Shaping a helical minibinder against MobC

The site on MobC, a plasmid mobilization relaxosome protein from Bacteroidia, posed a mixed chemical problem: a long, largely helical stretch of nonpolar side chains, bordered by polar and charged groups that are costly to bury without a partner.

The target sequence: MKTIKNRNSNGRPAKKPSEKKGYKITVKMATEEYYSMKAKAGLVGINRSEFIRQCIRSTVIKQRLSPELMRHIRQLSGMANNVNQIARTANAAGYIEVHNHCLIMSERLDKVIKRIEDDC

The 87-residue starting binder: MSEEEEKKQKVLKLSEDMLITAEAIKKQMPREYDAEKAFEEVKEKVKGKSLLEVVEVALEILEPLIDVLEELVEYLKKKRESGEENQ

All structures and binding outcomes here were computed, and none was measured. The binder met MobC through its first and third helices. Every change was to the binder, and each variant was compared with the reference, meaning the best design up to that point.

V11Y+I25G+L65F+K79T replaced residues touching MobC I86, I73 and L76, respectively, plus a lysine with no steady partner. With these changes, the binder was predicted to bind far less tightly. No reliable pose emerged; crowding by the aromatic rings or helix weakening by glycine were possible causes.

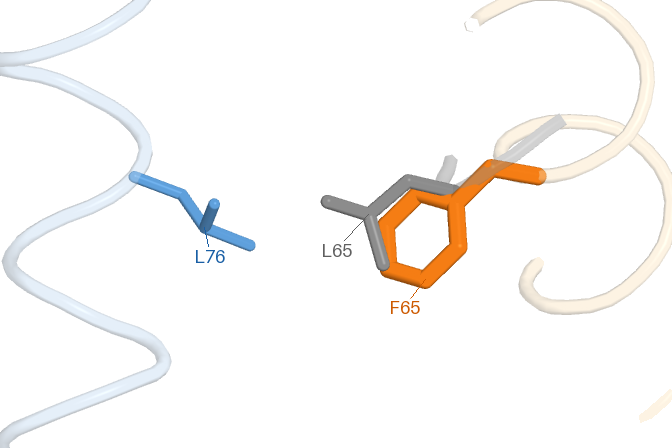
L65F laid onto the earlier pose near MobC L76, with the old side chain gray, the new one orange and target residues blue. In every panel, a dashed line is a polar contact in that particular model; the text goes by what most predictions agree on, which may be fewer bonds.

K7R+L65N+I66L+R80H altered residues that met, in turn, MobC T89, L76, the M105/R108/L109 patch and the D119 backbone. The predicted effect was a large loss of binding. The complex could not be modelled confidently, though a polar asparagine facing leucine was a plausible liability.

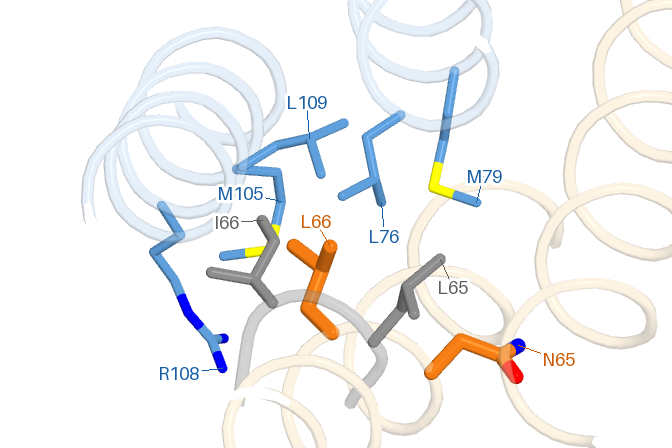
I66L and L65N near MobC L76, M105, R108 and L109.

E56Q+L59P changed a glutamate against MobC V98 and a leucine against V98, C102 and M105. Affinity was expected to hold steady. The glutamine met target Y95, and the proline met V98, H101 and M105. Proline usually strains a helix, but retained packing may have compensated.

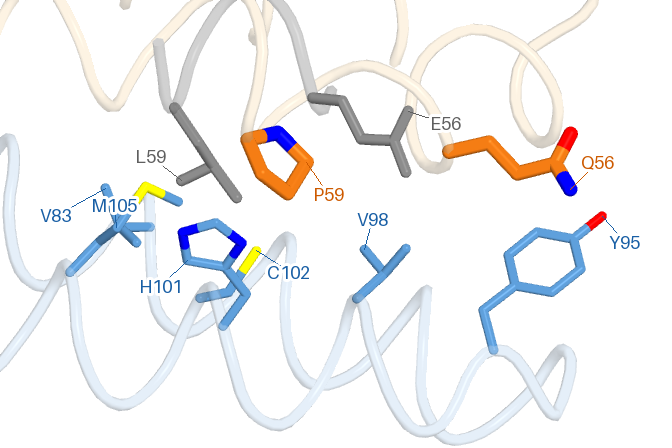
L59P and E56Q near MobC Y95, V98, H101 and M105.

D17N+R80V replaced an aspartate against MobC M79 and an arginine that hydrogen-bonded to the target's D119 backbone near K62. The modelled binder held less tightly. The asparagine only grazed MobC Q75 and L76, while valine met V60 and K62. The lost contacts perhaps outweighed any relief of charge repulsion.

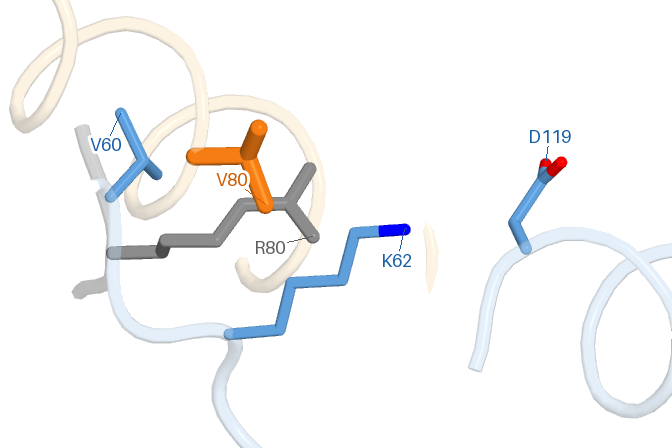
R80V near MobC V60, K62 and D119.

L14I changed a first-helix leucine lying against MobC M79, N82 and V83. It improved predicted binding and became the reference. Isoleucine kept the same partners, and binder K7 gained contact with target I86, suggesting that the differently branched side chain fitted this patch better.

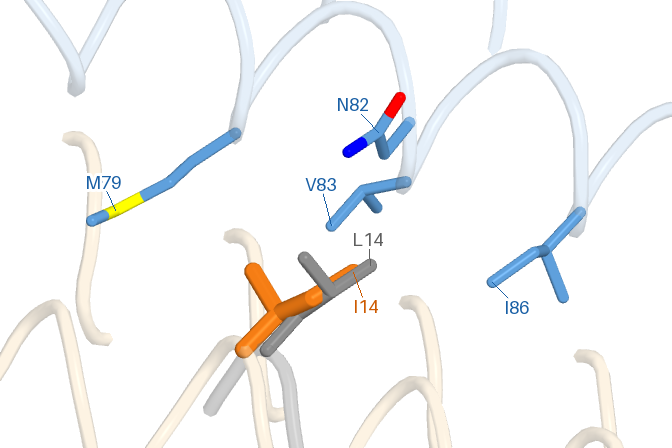
L14I near MobC M79, N82, V83 and I86.

L59G+N86Y replaced a leucine against MobC H101, C102 and M105 and an asparagine that brushed target R57. Affinity was expected to fall sharply. Without a dependable pose, lost leucine packing could not be distinguished from an effect of the tyrosine.

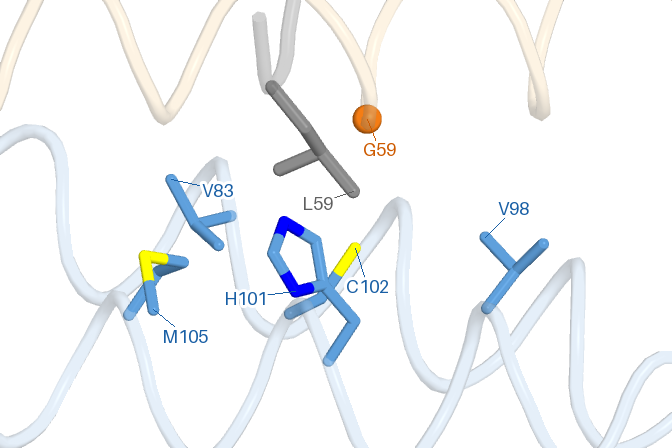
L59G near MobC H101, C102 and M105.

L59G+L62M+V73L+L76R removed that same leucine and changed third-helix residues touching MobC M105, R115/I116 and C120, respectively. This binder was predicted to bind more tightly and became the reference. Glycine made little contact, but methionine spanned target A80, V83 and M105, and the new leucine extended to D119. The arginine lay against MobC L65, hydrogen-bonded to the Q63 backbone and formed a salt bridge with D119, as did binder R80. Together these gains apparently outweighed lost salt bridges to target R108.

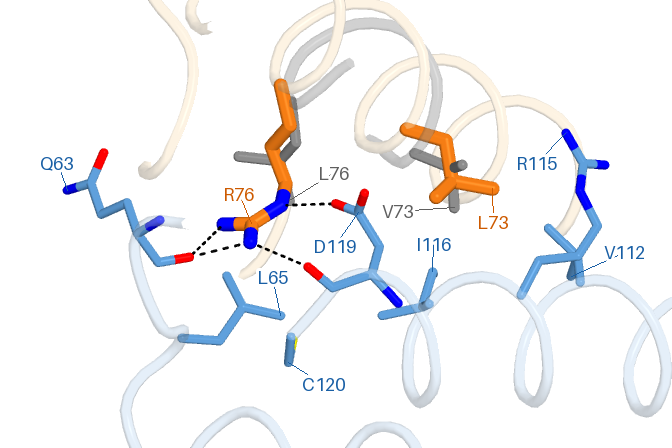
V73L and L76R near MobC Q63, L65, R115, I116 and D119.

K7L replaced the lysine that hydrogen-bonded to MobC T89. The computed effect was reduced binding. Leucine rested against target I86 but had no side-chain donor, so the hydrogen bond was probably worth more than the nonpolar contact.

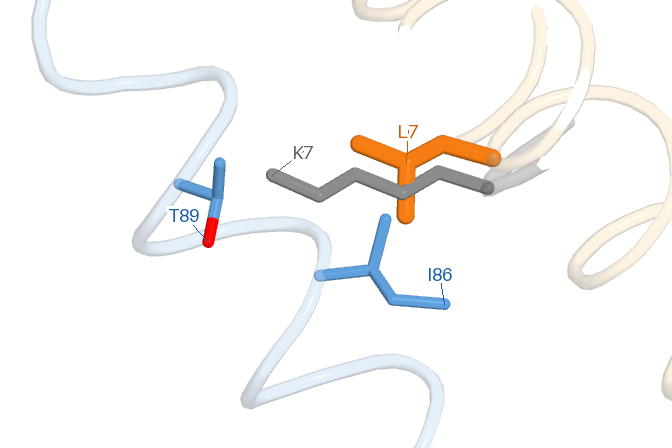
K7L near MobC I86 and T89.

E3R reversed a charge early in the first helix, at a position without a steady target partner. Predicted affinity stayed about level. Arginine found no partner either, which likely explained the indifference.

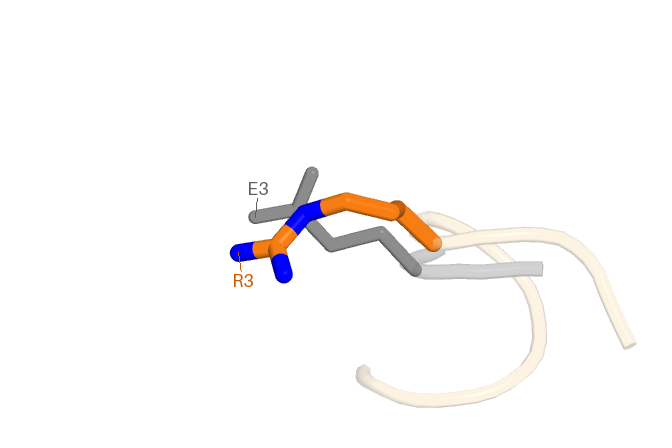
E3R, with no target residue close enough to draw.

L73I+R76G changed the leucine against MobC R115, I116 and D119 and the arginine linking target Q63, L65 and D119. With this pair, the binder was modelled as binding less tightly. Isoleucine no longer reached MobC D119, glycine made no lasting contact, and binder R80 traded its salt bridge for a backbone hydrogen bond. The thinner polar network was a likely cause.

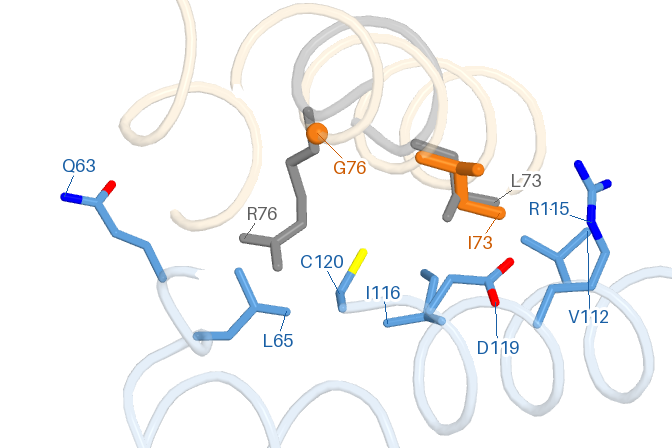
L73I and R76G near MobC Q63, L65, I116 and D119.

E84D shortened a glutamate near the binder's C terminus that had no stable target contact. It did essentially nothing to predicted binding. Aspartate merely skimmed MobC V60, presumably too lightly to matter.

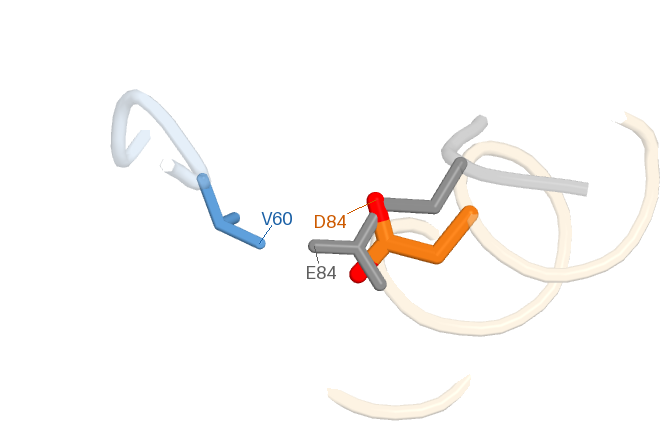
E84D near MobC V60.

E84I made the same unengaged position nonpolar. Affinity was again expected to stay about the same. Isoleucine found no steady partner, consistent with a position outside the working interface.

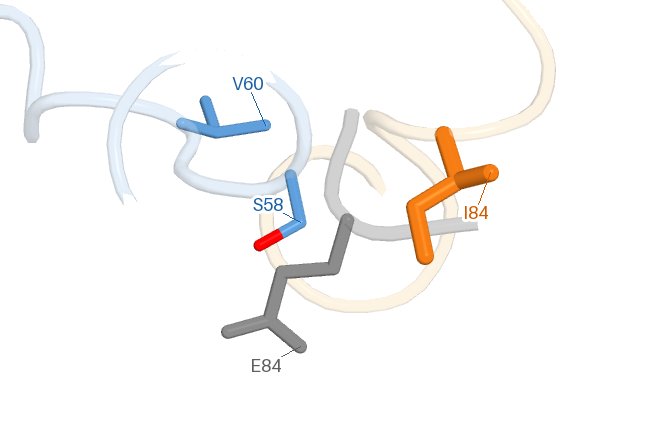
E84I near MobC S58 and V60.

E3L+P64E changed residues in the first and third helices, neither in steady contact with MobC. The binder was predicted to bind more tightly, and both changes entered the reference. The new residues also stayed clear of the target, so contacts did not explain the gain. Removing proline may have steadied the third helix, but that change was never tested alone.

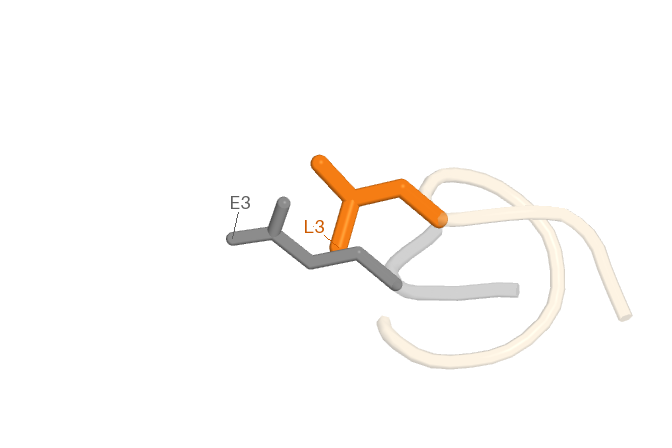
E3L, with no target residue within drawing range.

D17K+L73G replaced the aspartate against MobC M79 and the leucine against R115, I116 and D119. The result was a large reduction in computed binding. Lysine kept the target M79 contact and hydrogen-bonded to Q75, whereas glycine lost the leucine's contacts. Binder L72 also left target I116, so loosened third-helix packing seemed the likelier cause.

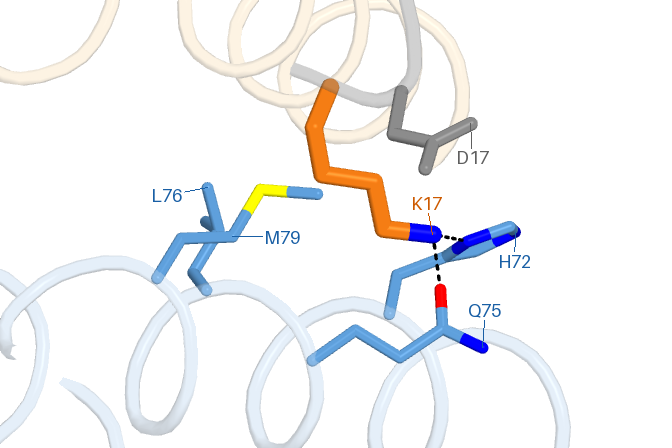
D17K near MobC H72, Q75, L76 and M79.

L73V+R76L restored the starting residues where leucine touched MobC R115, I116 and D119 and arginine bonded to Q63 and D119. Affinity was expected to fall. Valine touched only target I116 and the new leucine only L65, suggesting that nonpolar contact could not replace the lost reach and polar bonds.

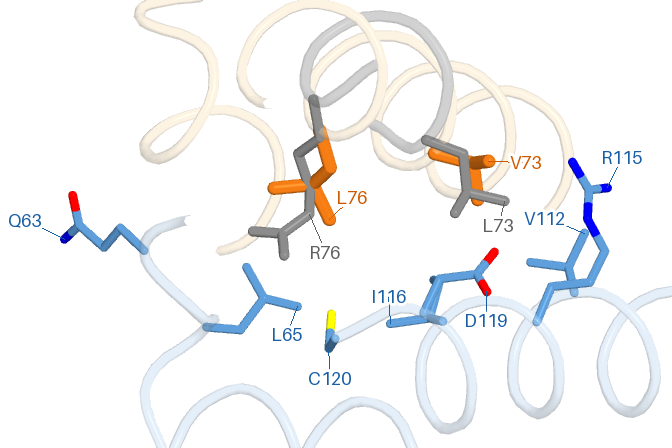
R76L and L73V near MobC Q63, L65, I116 and D119.

L72E put a charge in place of a leucine lying against MobC L65 and I116. With it, the binder was predicted to hold far less tightly. Glutamate stayed against target L65 but lost I116, and first-helix contacts shifted. Burying a carboxylate against nonpolar side chains was probably costly.

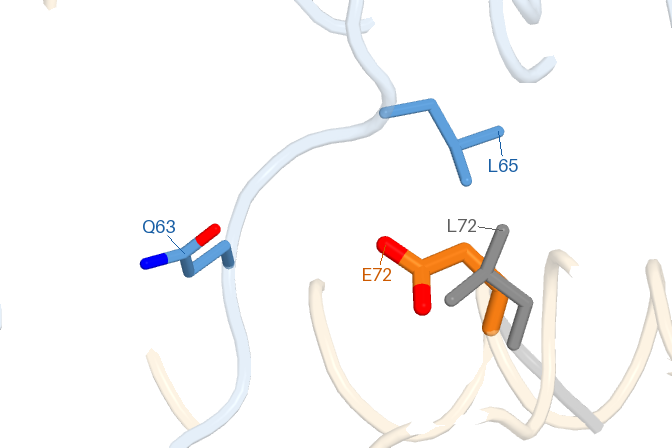
L72E near MobC Q63 and L65, with the old binder laid onto the new pose.

L73V+R76K shortened the leucine that reached MobC D119 and swapped the arginine paired with that aspartate for another cation. This reduced predicted binding. Valine kept target R115 and I116, while lysine bonded to the Q63 backbone and touched C120 but missed D119. Charge alone seemed insufficient, although the valine may have shared the blame.

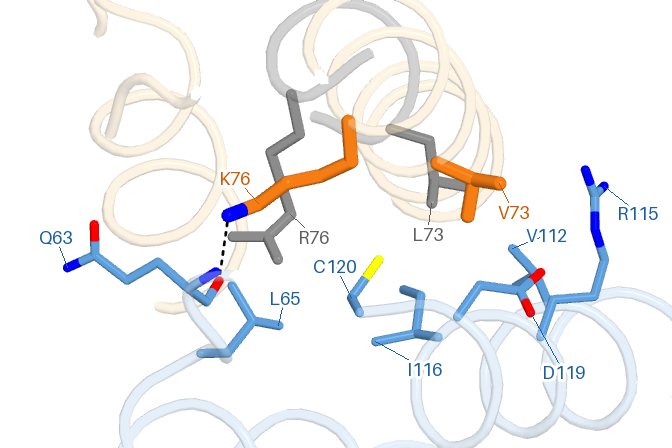
R76K and L73V near MobC Q63, R115, I116, D119 and C120.

V55L enlarged a valine against MobC A87 and V98. Computed affinity held about steady, so the reference stayed. Leucine kept both partners, and gains and losses elsewhere perhaps cancelled out.

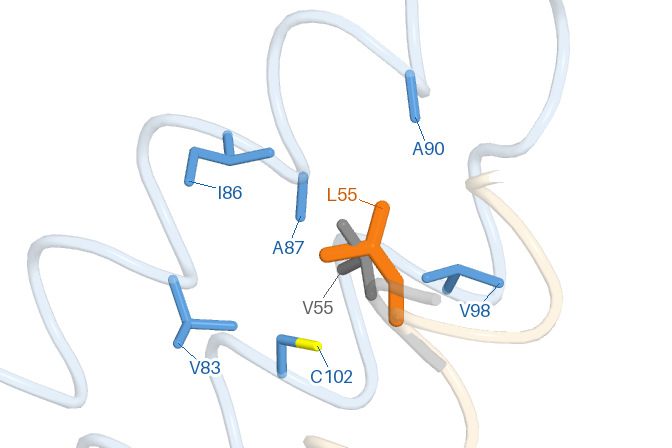
V55L near MobC A87 and V98.

The best design carried E3L+L14I+L59G+L62M+P64E+V73L+L76R. Its interface was modelled confidently, and it was predicted to bind far better than the start.

Its sequence: MSLEEEKKQKVLKISEDMLITAEAIKKQMPREYDAEKAFEEVKEKVKGKSLLEVVEVAGEIMEELIDVLEELLEYRKKKRESGEENQ

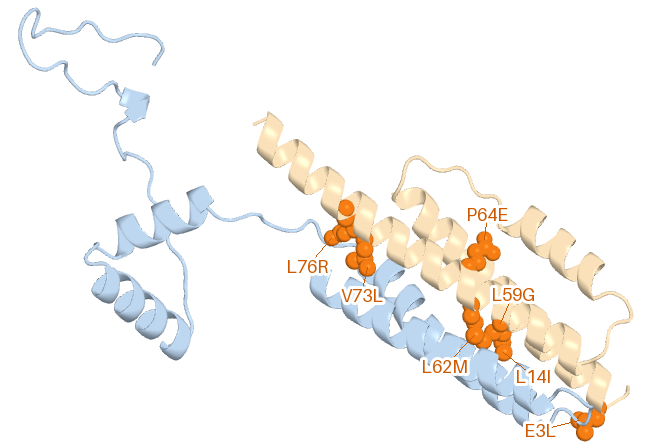
The final complex, with MobC pale blue, the binder pale orange and side chains that differ from the start as orange spheres.

Overall, the predictions favored a continuous nonpolar face with polar anchors at its ends. On the first helix, that meant isoleucine at binder position 14 against MobC M79, N82 and V83, and lysine at 7 to hydrogen-bond with target T89. Binder V11, M18, I25, M62, L65, I66 and L69 supplied much of the remaining packing. Toward the end of the third helix, the models preferred leucines at 72 and 73 against MobC I116, and arginines at 76 and 80 paired with target D119, though 73, 76 and 80 were only changed in combinations. Binder positions 55 and 84 tolerated the substitutions tried, and 59 could lose its leucine in some combinations. The predictions argued against an acid at 72, a leucine at 7, and combinations that shortened 73 or gave up either arginine.